How does an antibody grip a surface where strand backbone, hydrophobic side chains and charges of both signs lie close together? This site on SAV0488, a UPF0213 protein from Staphylococcus aureus, poses that problem: covering its nonpolar groups also takes water away from polar neighbours, which then need new partners. Every structure and binding effect described here is a computer prediction, not a measurement.

The target sequence: MDSHFVYIVKCSDGSLYTGYAKDVNARVEKHNRGQGAKYTKVRRPVHLVYQEMYETKSEALKREYEIKTYTRQKKLRLIKER

The starting antibody Fv: VH: QVQLVQSGAEVKKPGASVKVSCKAFGYTSTRVLQHWVRQAPGQGLEWVGWIILSSGKANYAQKFQGRVTMTRDTSISTAYMELSRLRSDDTAVYYCARGKGGRGIIYRLEYWGQGTMVTVSS VL: DIQMTQSPSSVSASVGDRVTIACRASQSVYSYLNWYQQRPGKAPQLLIYAADNLESGVPSRFSGSGSGTDFTLTINSLQPEDFATYYCQQSLNLPLTFGGGTKLEIK

Co-folded model of the target and the binder:
Amino acid sequence: MDSHFVYIVKCSDGSLYTGYAKDVNARVEKHNRGQGAKYTKVRRPVHLVYQEMYETKSEALKREYEIKTYTRQKKLRLIKER
Amino acid sequence: QVQLVQSGAEVKKPGASVKVSCKAFGYTSTRVLQHWVRQAPGQGLEWVGWIILSSGKANYAQKFQGRVTMTRDTSISTAYMELSRLRSDDTAVYYCARGKGGRGIIYRLEYWGQGTMVTVSS
Amino acid sequence: DIQMTQSPSSVSASVGDRVTIACRASQSVYSYLNWYQQRPGKAPQLLIYAADNLESGVPSRFSGSGSGTDFTLTINSLQPEDFATYYCQQSLNLPLTFGGGTKLEIK
Repeated sequence: MDSHFVYIVKCSDGSLYTGYAKDVNARVEKHNRGQGAKYTKVRRPVHLVYQEMYETKSEALKREYEIKTYTRQKKLRLIKER
Repeated sequence: QVQLVQSGAEVKKPGASVKVSCKAFGYTSTRVLQHWVRQAPGQGLEWVGWIILSSGKANYAQKFQGRVTMTRDTSISTAYMELSRLRSDDTAVYYCARGKGGRGIIYRLEYWGQGTMVTVSS
Repeated sequence: DIQMTQSPSSVSASVGDRVTIACRASQSVYSYLNWYQQRPGKAPQLLIYAADNLESGVPSRFSGSGSGTDFTLTINSLQPEDFATYYCQQSLNLPLTFGGGTKLEIK
């Protein structure tokens, strides 16, 4: 069964970046190689602080969009409840 | 609060199958993973797999692939684990366990059943 | 698969003692590390999730610390009901994997 993840990484400047992946570890490694996203490339190293798993890509992408609208404070509360 | 109640102990011969049930009581969500974890006598904990209660889709540890089947009946809030082609080293307490559910699926095991002893002997 | 290694495998201590239990992951699990208590003849119970968060109803004498590969469970002022086996569990990736356990015994 395919797993679909929404995740949050903490960047070197303390900022939080939200993304989608099927393999979160591989994606975090890609970020740290500078091959992930423009935002994280200049804020390496990054490390995983949160993940959620969904059955479908559609559910995961909808959740990713939702989390991207959160304030930093709301993201921190989400991470605390992980 | 969720309470998980499992079926009673089973004694089986090698080659047989066993089906363990896990019924949930209290405030529950079907958007949750029902995990199964086993513990051989005097040993540690071993993850067997999970089933998503809402869809019935399951994921099994590679060791059990092909011998384990997880199902559920959401109308009676019950999940099942069936293990086939039993061997003596399948002797263990089998636990069902789950998280709170809600916002996606999280691998934290907050609620545990009381366990079901499965003994496989000649 | 992520292997989890606990130490010590057993510890003897007296009521009132401070006890620490170590857990090491074969690769980084970040903060995705849970601790469970299993009393004799009972199912495991979640004590700590995400490395250092106490589960609701868990006494404050329990605490967790660590990130990455090295984690510690601490019990301050050991009580008689704390005799149990303690397991760490990584919750990052499937298969979920547990440490081998640390059995806590009273002297």

Numbering is sequential along each chain and follows no antibody scheme. Initially, light Tyr30 and Tyr32 lie along target residues His47 to Gln51, heavy CDR2 covers target Met1, Met53 and Glu55, and both chains meet the target's terminal Arg82. Each step mutates the parent, meaning the best design so far, and only improvements are kept.

Step 1 puts phenylalanine in place of heavy Ile106 (CDR3) and threonine in place of light Ser31 (CDR1). Predicted binding is essentially unchanged, so the parent stays. The isoleucine only grazes target Arg82, and phenylalanine finds no lasting partner, while threonine preserves serine's hydrogen bond to that arginine.

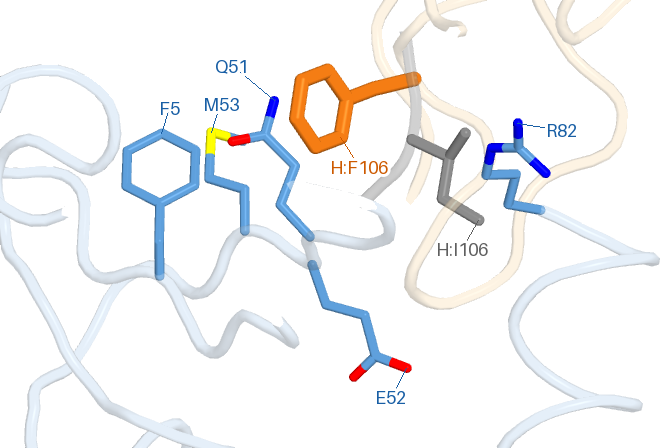
Phenylalanine (orange) in place of heavy Ile106 (gray), with target Phe5, Gln51, Glu52, Met53 and Arg82 (blue). Each close-up shows one of several predicted models, with close polar atoms joined by dashes; a bond that most other predictions lack is treated as absent in the text.

Step 2 tries threonine in place of light Ser31 alone, giving a poorer predicted binder. Serine hydrogen-bonds to target Arg82, whereas the mutant cannot be placed reliably on the target. Threonine retains a hydroxyl, and the contacts leave the loss unexplained.

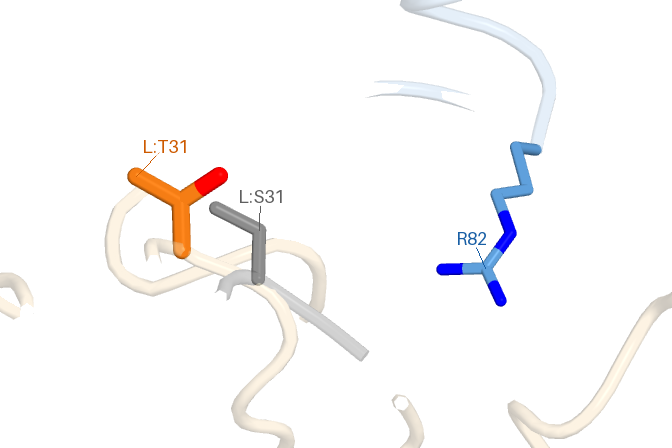
Threonine in place of light Ser31, with target Arg82.

With arginine in place of heavy Lys57 (CDR2), step 3 is a poorer predicted binder. Lysine rests against target Met1; with arginine, the arrangement of the complex is uncertain. Charge is conserved, so the broader guanidinium group may be the difficulty.

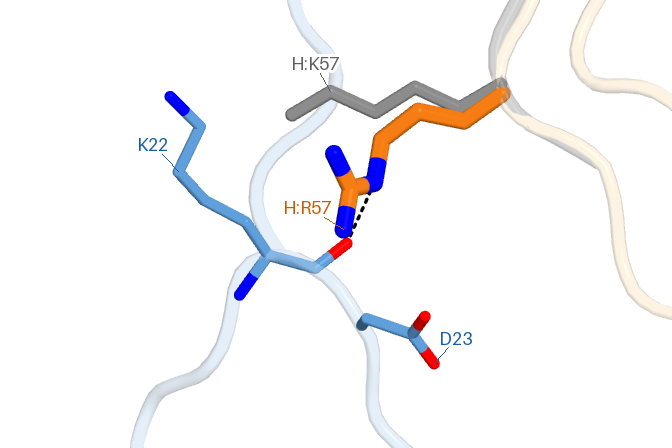
Arginine in place of heavy Lys57, with the parent overlaid on the new pose and target Lys22 and Asp23 shown.

Step 4 combines histidine in place of heavy Ile52 (CDR2) with glutamate in place of heavy Arg103 (CDR3), and the result is a far poorer predicted binder. In the parent, isoleucine contacts target Glu55 and arginine sits near the like-charged target Arg63. Reversing that charge looks sensible, yet no dependable binding geometry emerges. Either mutation could be responsible.

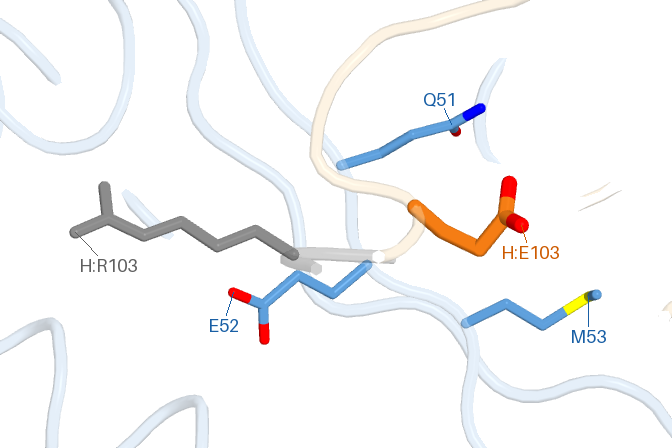
Glutamate in place of heavy Arg103, with the parent overlaid on the new pose and target Gln51, Glu52 and Met53 shown.

In step 5, aspartate in place of heavy Arg108 (CDR3) and tryptophan in place of light Asn53 (CDR2) make a poorer predicted binder. Arginine hydrogen-bonds to the backbone of target Glu81 and Arg82, while asparagine just brushes target Lys80. The mutant's placement is uncertain. Aspartate cannot donate those hydrogen bonds, a plausible cost, though tryptophan's bulk may also matter.

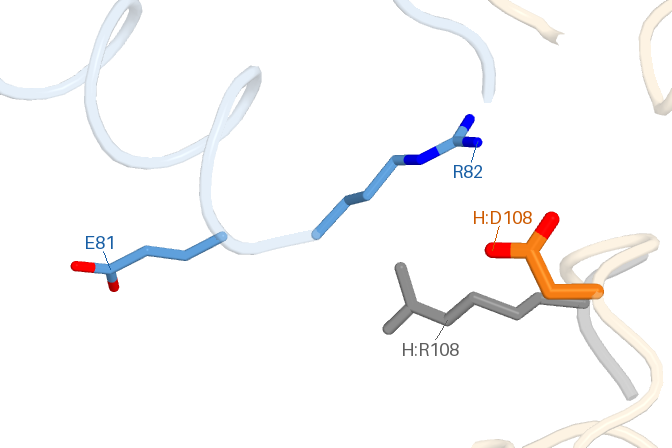
Aspartate in place of heavy Arg108, with target Glu81 and Arg82.

Step 6 brings glycine in place of heavy Arg103 and phenylalanine in place of light Tyr32 (CDR1). This is a far better predicted binder and becomes the parent. Glycine removes the positive charge near target Arg63 and only skims target Tyr54 and Arg82. Phenylalanine gives up tyrosine's hydrogen bond to the target Gln51 backbone and its contact with target Arg82, but lies along target Leu48, Val49, Tyr50 and Gln51. Elsewhere, heavy Arg31 gains a salt bridge to target Glu59, and heavy Ile106 settles against target Glu52 and Arg82. Reduced repulsion, a more flexible loop and better ring packing could all contribute; their shares cannot be separated.

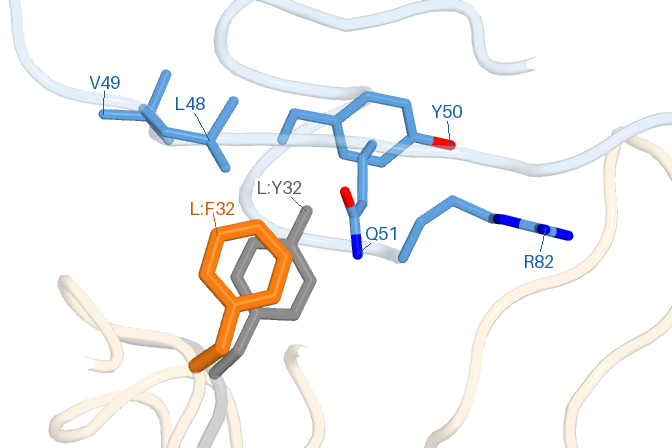
Phenylalanine in place of light Tyr32, with target Leu48 through Gln51 and Arg82.

Serine in place of heavy Gly101 and phenylalanine in place of heavy Ile106, both in CDR3, make step 7 a poorer predicted binder. Serine loses glycine's faint contact with target Arg82. Phenylalanine keeps target Glu52 but exchanges Arg82 for Tyr50. Heavy Arg31 also leaves target Tyr54. New contacts form elsewhere, but perhaps do not repay the looser hold on the target's terminus.

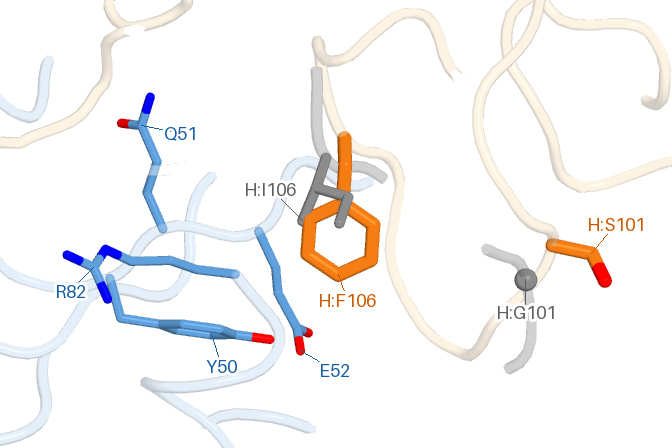
Phenylalanine in place of heavy Ile106 and serine in place of heavy Gly101, with target Tyr50, Gln51, Glu52 and Arg82.

Step 8, with aspartate in place of heavy Gly103 and glutamate in place of heavy Arg108, is a poorer predicted binder. Both acids form salt bridges, to target Arg63 and Arg82 respectively. However, arginine's hydrogen bonds to the target backbone disappear, and heavy Ile106 loses target Glu52. Charged groups must shed water to pair, so the new bridges may be worth less than the contacts they displace.

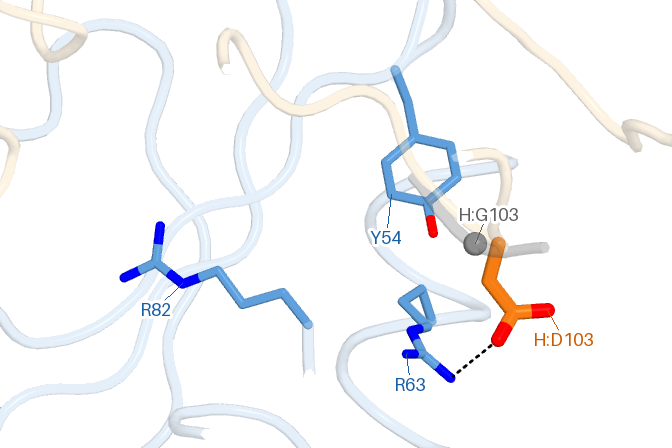
Aspartate in place of heavy Gly103, with target Tyr54, Arg63 and Arg82.

Step 9 puts threonine in place of light Ser31 and yields a better predicted binder, the new parent. Here serine has no stable target contact, whereas threonine hydrogen-bonds to target Arg82. Its branched side chain may help orient the hydroxyl. The same mutation hurts in step 2, where serine already makes that bond, so its value appears to depend on the surrounding interface.

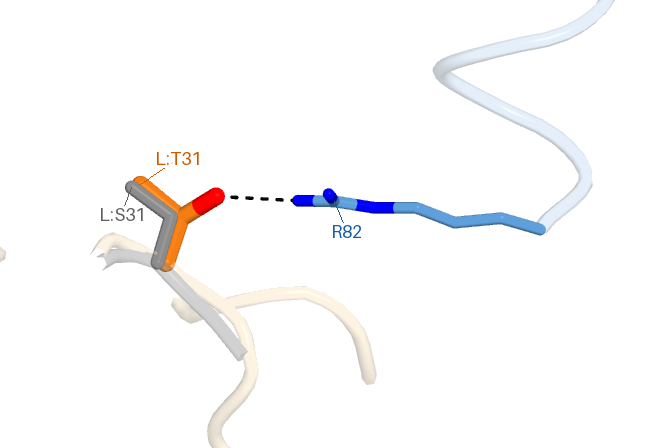
Threonine in place of light Ser31, with target Arg82.

Arginine in place of heavy Ile106 and methionine in place of light Tyr30 (CDR1) give a far poorer predicted binder in step 10. The parent's isoleucine contacts target Glu52 and Arg82, and its tyrosine covers target His47 and Leu48. The mutant has no trustworthy modelled complex. Repulsion from target Arg82 and loss of the aromatic ring are both possible causes.

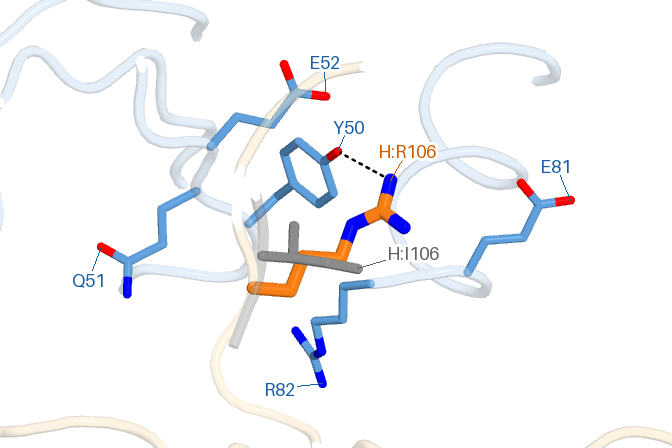
Arginine in place of heavy Ile106, with target Tyr50, Gln51, Glu52, Glu81 and Arg82.

Step 11 changes both CDR3 loops, with methionine in place of heavy Ile105 and asparagine in place of light Ser91. It is a slightly better predicted binder, and both mutations carry forward. Like isoleucine, methionine lies against target Met53 and shares a backbone-to-backbone hydrogen bond with it. Asparagine, like serine, scarcely reaches target Gln51. The small gain may be indirect, since heavy Leu33 now contacts target Met53 and light Asn93 hydrogen-bonds to target Asn25.

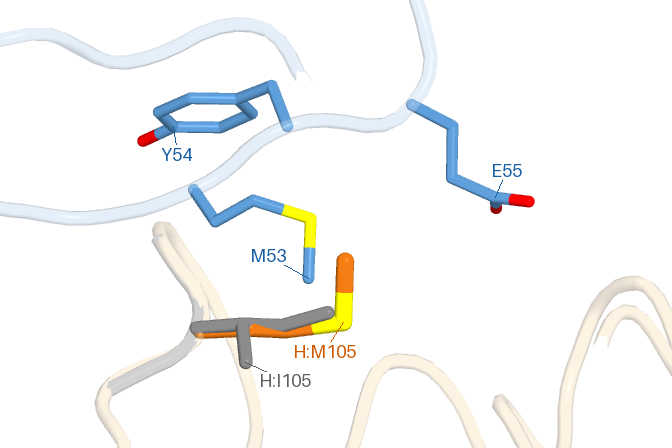
Methionine in place of heavy Ile105, with target Met53, Tyr54 and Glu55.

In step 12, phenylalanine in place of light Tyr30 produces a poorer predicted binder. The ring keeps target Leu48 but trades His47 for Val28, and the contacts just gained by heavy Leu33 and light Asn93 vanish. A new salt bridge from heavy Lys57 to target Glu55 does not compensate. Tyrosine's hydroxyl may help keep the ring beside the polar histidine.

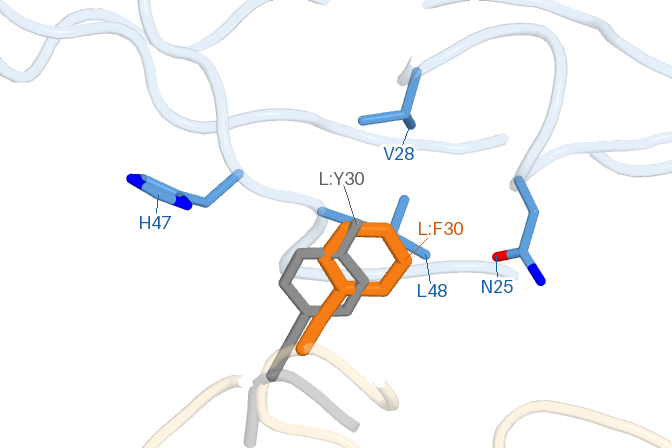
Phenylalanine in place of light Tyr30, with target Asn25, Val28, His47 and Leu48.

Step 13 pairs phenylalanine in place of heavy Ile106 with threonine in place of heavy Tyr107 and is a far poorer predicted binder. Phenylalanine meets target Met53 instead of Glu52 and Arg82, while its neighbour's glancing contacts move from target Phe5 and Met53 to Glu81 and Arg82. Heavy Gly104 also loses its backbone hydrogen bond to target Tyr54. Together these shifts suggest an unfavourable rearrangement of heavy CDR3.

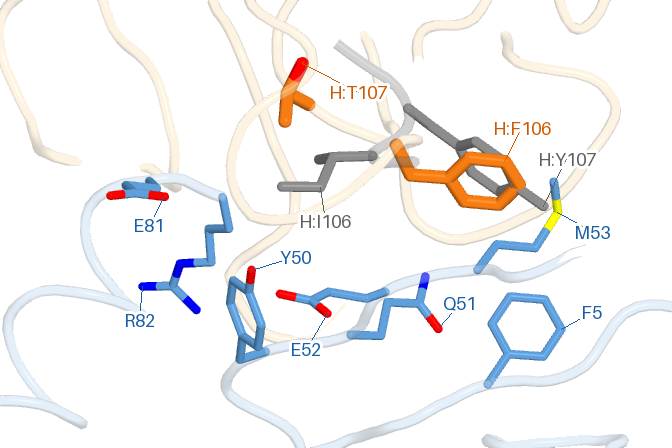
Phenylalanine in place of heavy Ile106 and threonine in place of heavy Tyr107, with target Phe5, Glu52, Met53, Glu81 and Arg82.

With asparagine in place of heavy Gly104 and serine in place of light Pro95, each in CDR3, step 14 is a poorer predicted binder. Glycine's backbone hydrogen bond to target Tyr54 gives way to asparagine's contact with target Glu52. Target Met53 loses both its backbone bond to heavy Met105 and its packing with heavy Trp50. Glycine may allow a loop shape that asparagine disfavours. Neither proline nor serine holds a target contact, although that mutation could act indirectly.

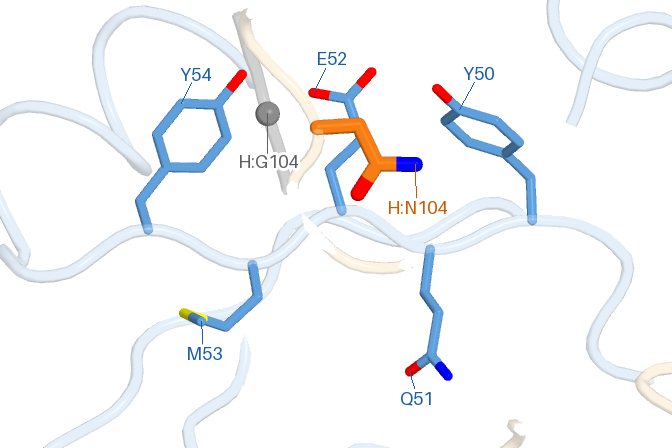
Asparagine in place of heavy Gly104, with target Tyr50 through Tyr54.

The best design overall comes from step 11 and is a far better predicted binder than the start, with a confidently modelled interface. It carries heavy Gly103 and Met105 with light Thr31, Phe32 and Asn91.

Its sequence: VH: QVQLVQSGAEVKKPGASVKVSCKAFGYTSTRVLQHWVRQAPGQGLEWVGWIILSSGKANYAQKFQGRVTMTRDTSISTAYMELSRLRSDDTAVYYCARGKGGGGMIYRLEYWGQGTMVTVSS VL: DIQMTQSPSSVSASVGDRVTIACRASQSVYTFLNWYQQRPGKAPQLLIYAADNLESGVPSRFSGSGSGTDFTLTINSLQPEDFATYYCQQNLNLPLTFGGGTKLEIK

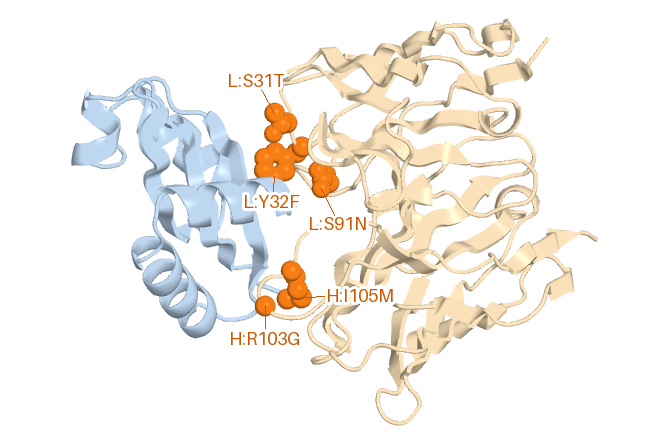
The final complex, with the target pale blue, the antibody pale orange and side chains that differ from the start as orange spheres.

For this target, the predictions favour aromatic rings along the strand: light Tyr30, hydroxyl included, against target His47 and Leu48, and light Phe32 across target Leu48 to Gln51. They favour a heavy CDR3 whose backbone bonds to target Met53 and Tyr54, with glycines at heavy 103 and 104, a nonpolar side chain at heavy 105 and isoleucine at heavy 106. Heavy Leu33 and Trp50 add hydrophobic cover for target Met53, and heavy Ile52 and Lys57 rest on target Met1. Polar support comes from heavy Arg31, Ser55 and Arg108, at target Glu59, Glu55 and Arg82 respectively. Threonine at light 31 helps only in the remodelled interface, and its hydrogen bond is not among the final design's steady contacts.

The predictions argue against arginine at heavy 57 and phenylalanine at light 30. More tentatively, because the evidence comes from paired mutations, they disfavour positive charge near target Arg63, acids at heavy 108, and larger residues at heavy 104 or 106. Here, preserving hydrogen bonds to the target's backbone appears more useful than adding salt bridges at their expense.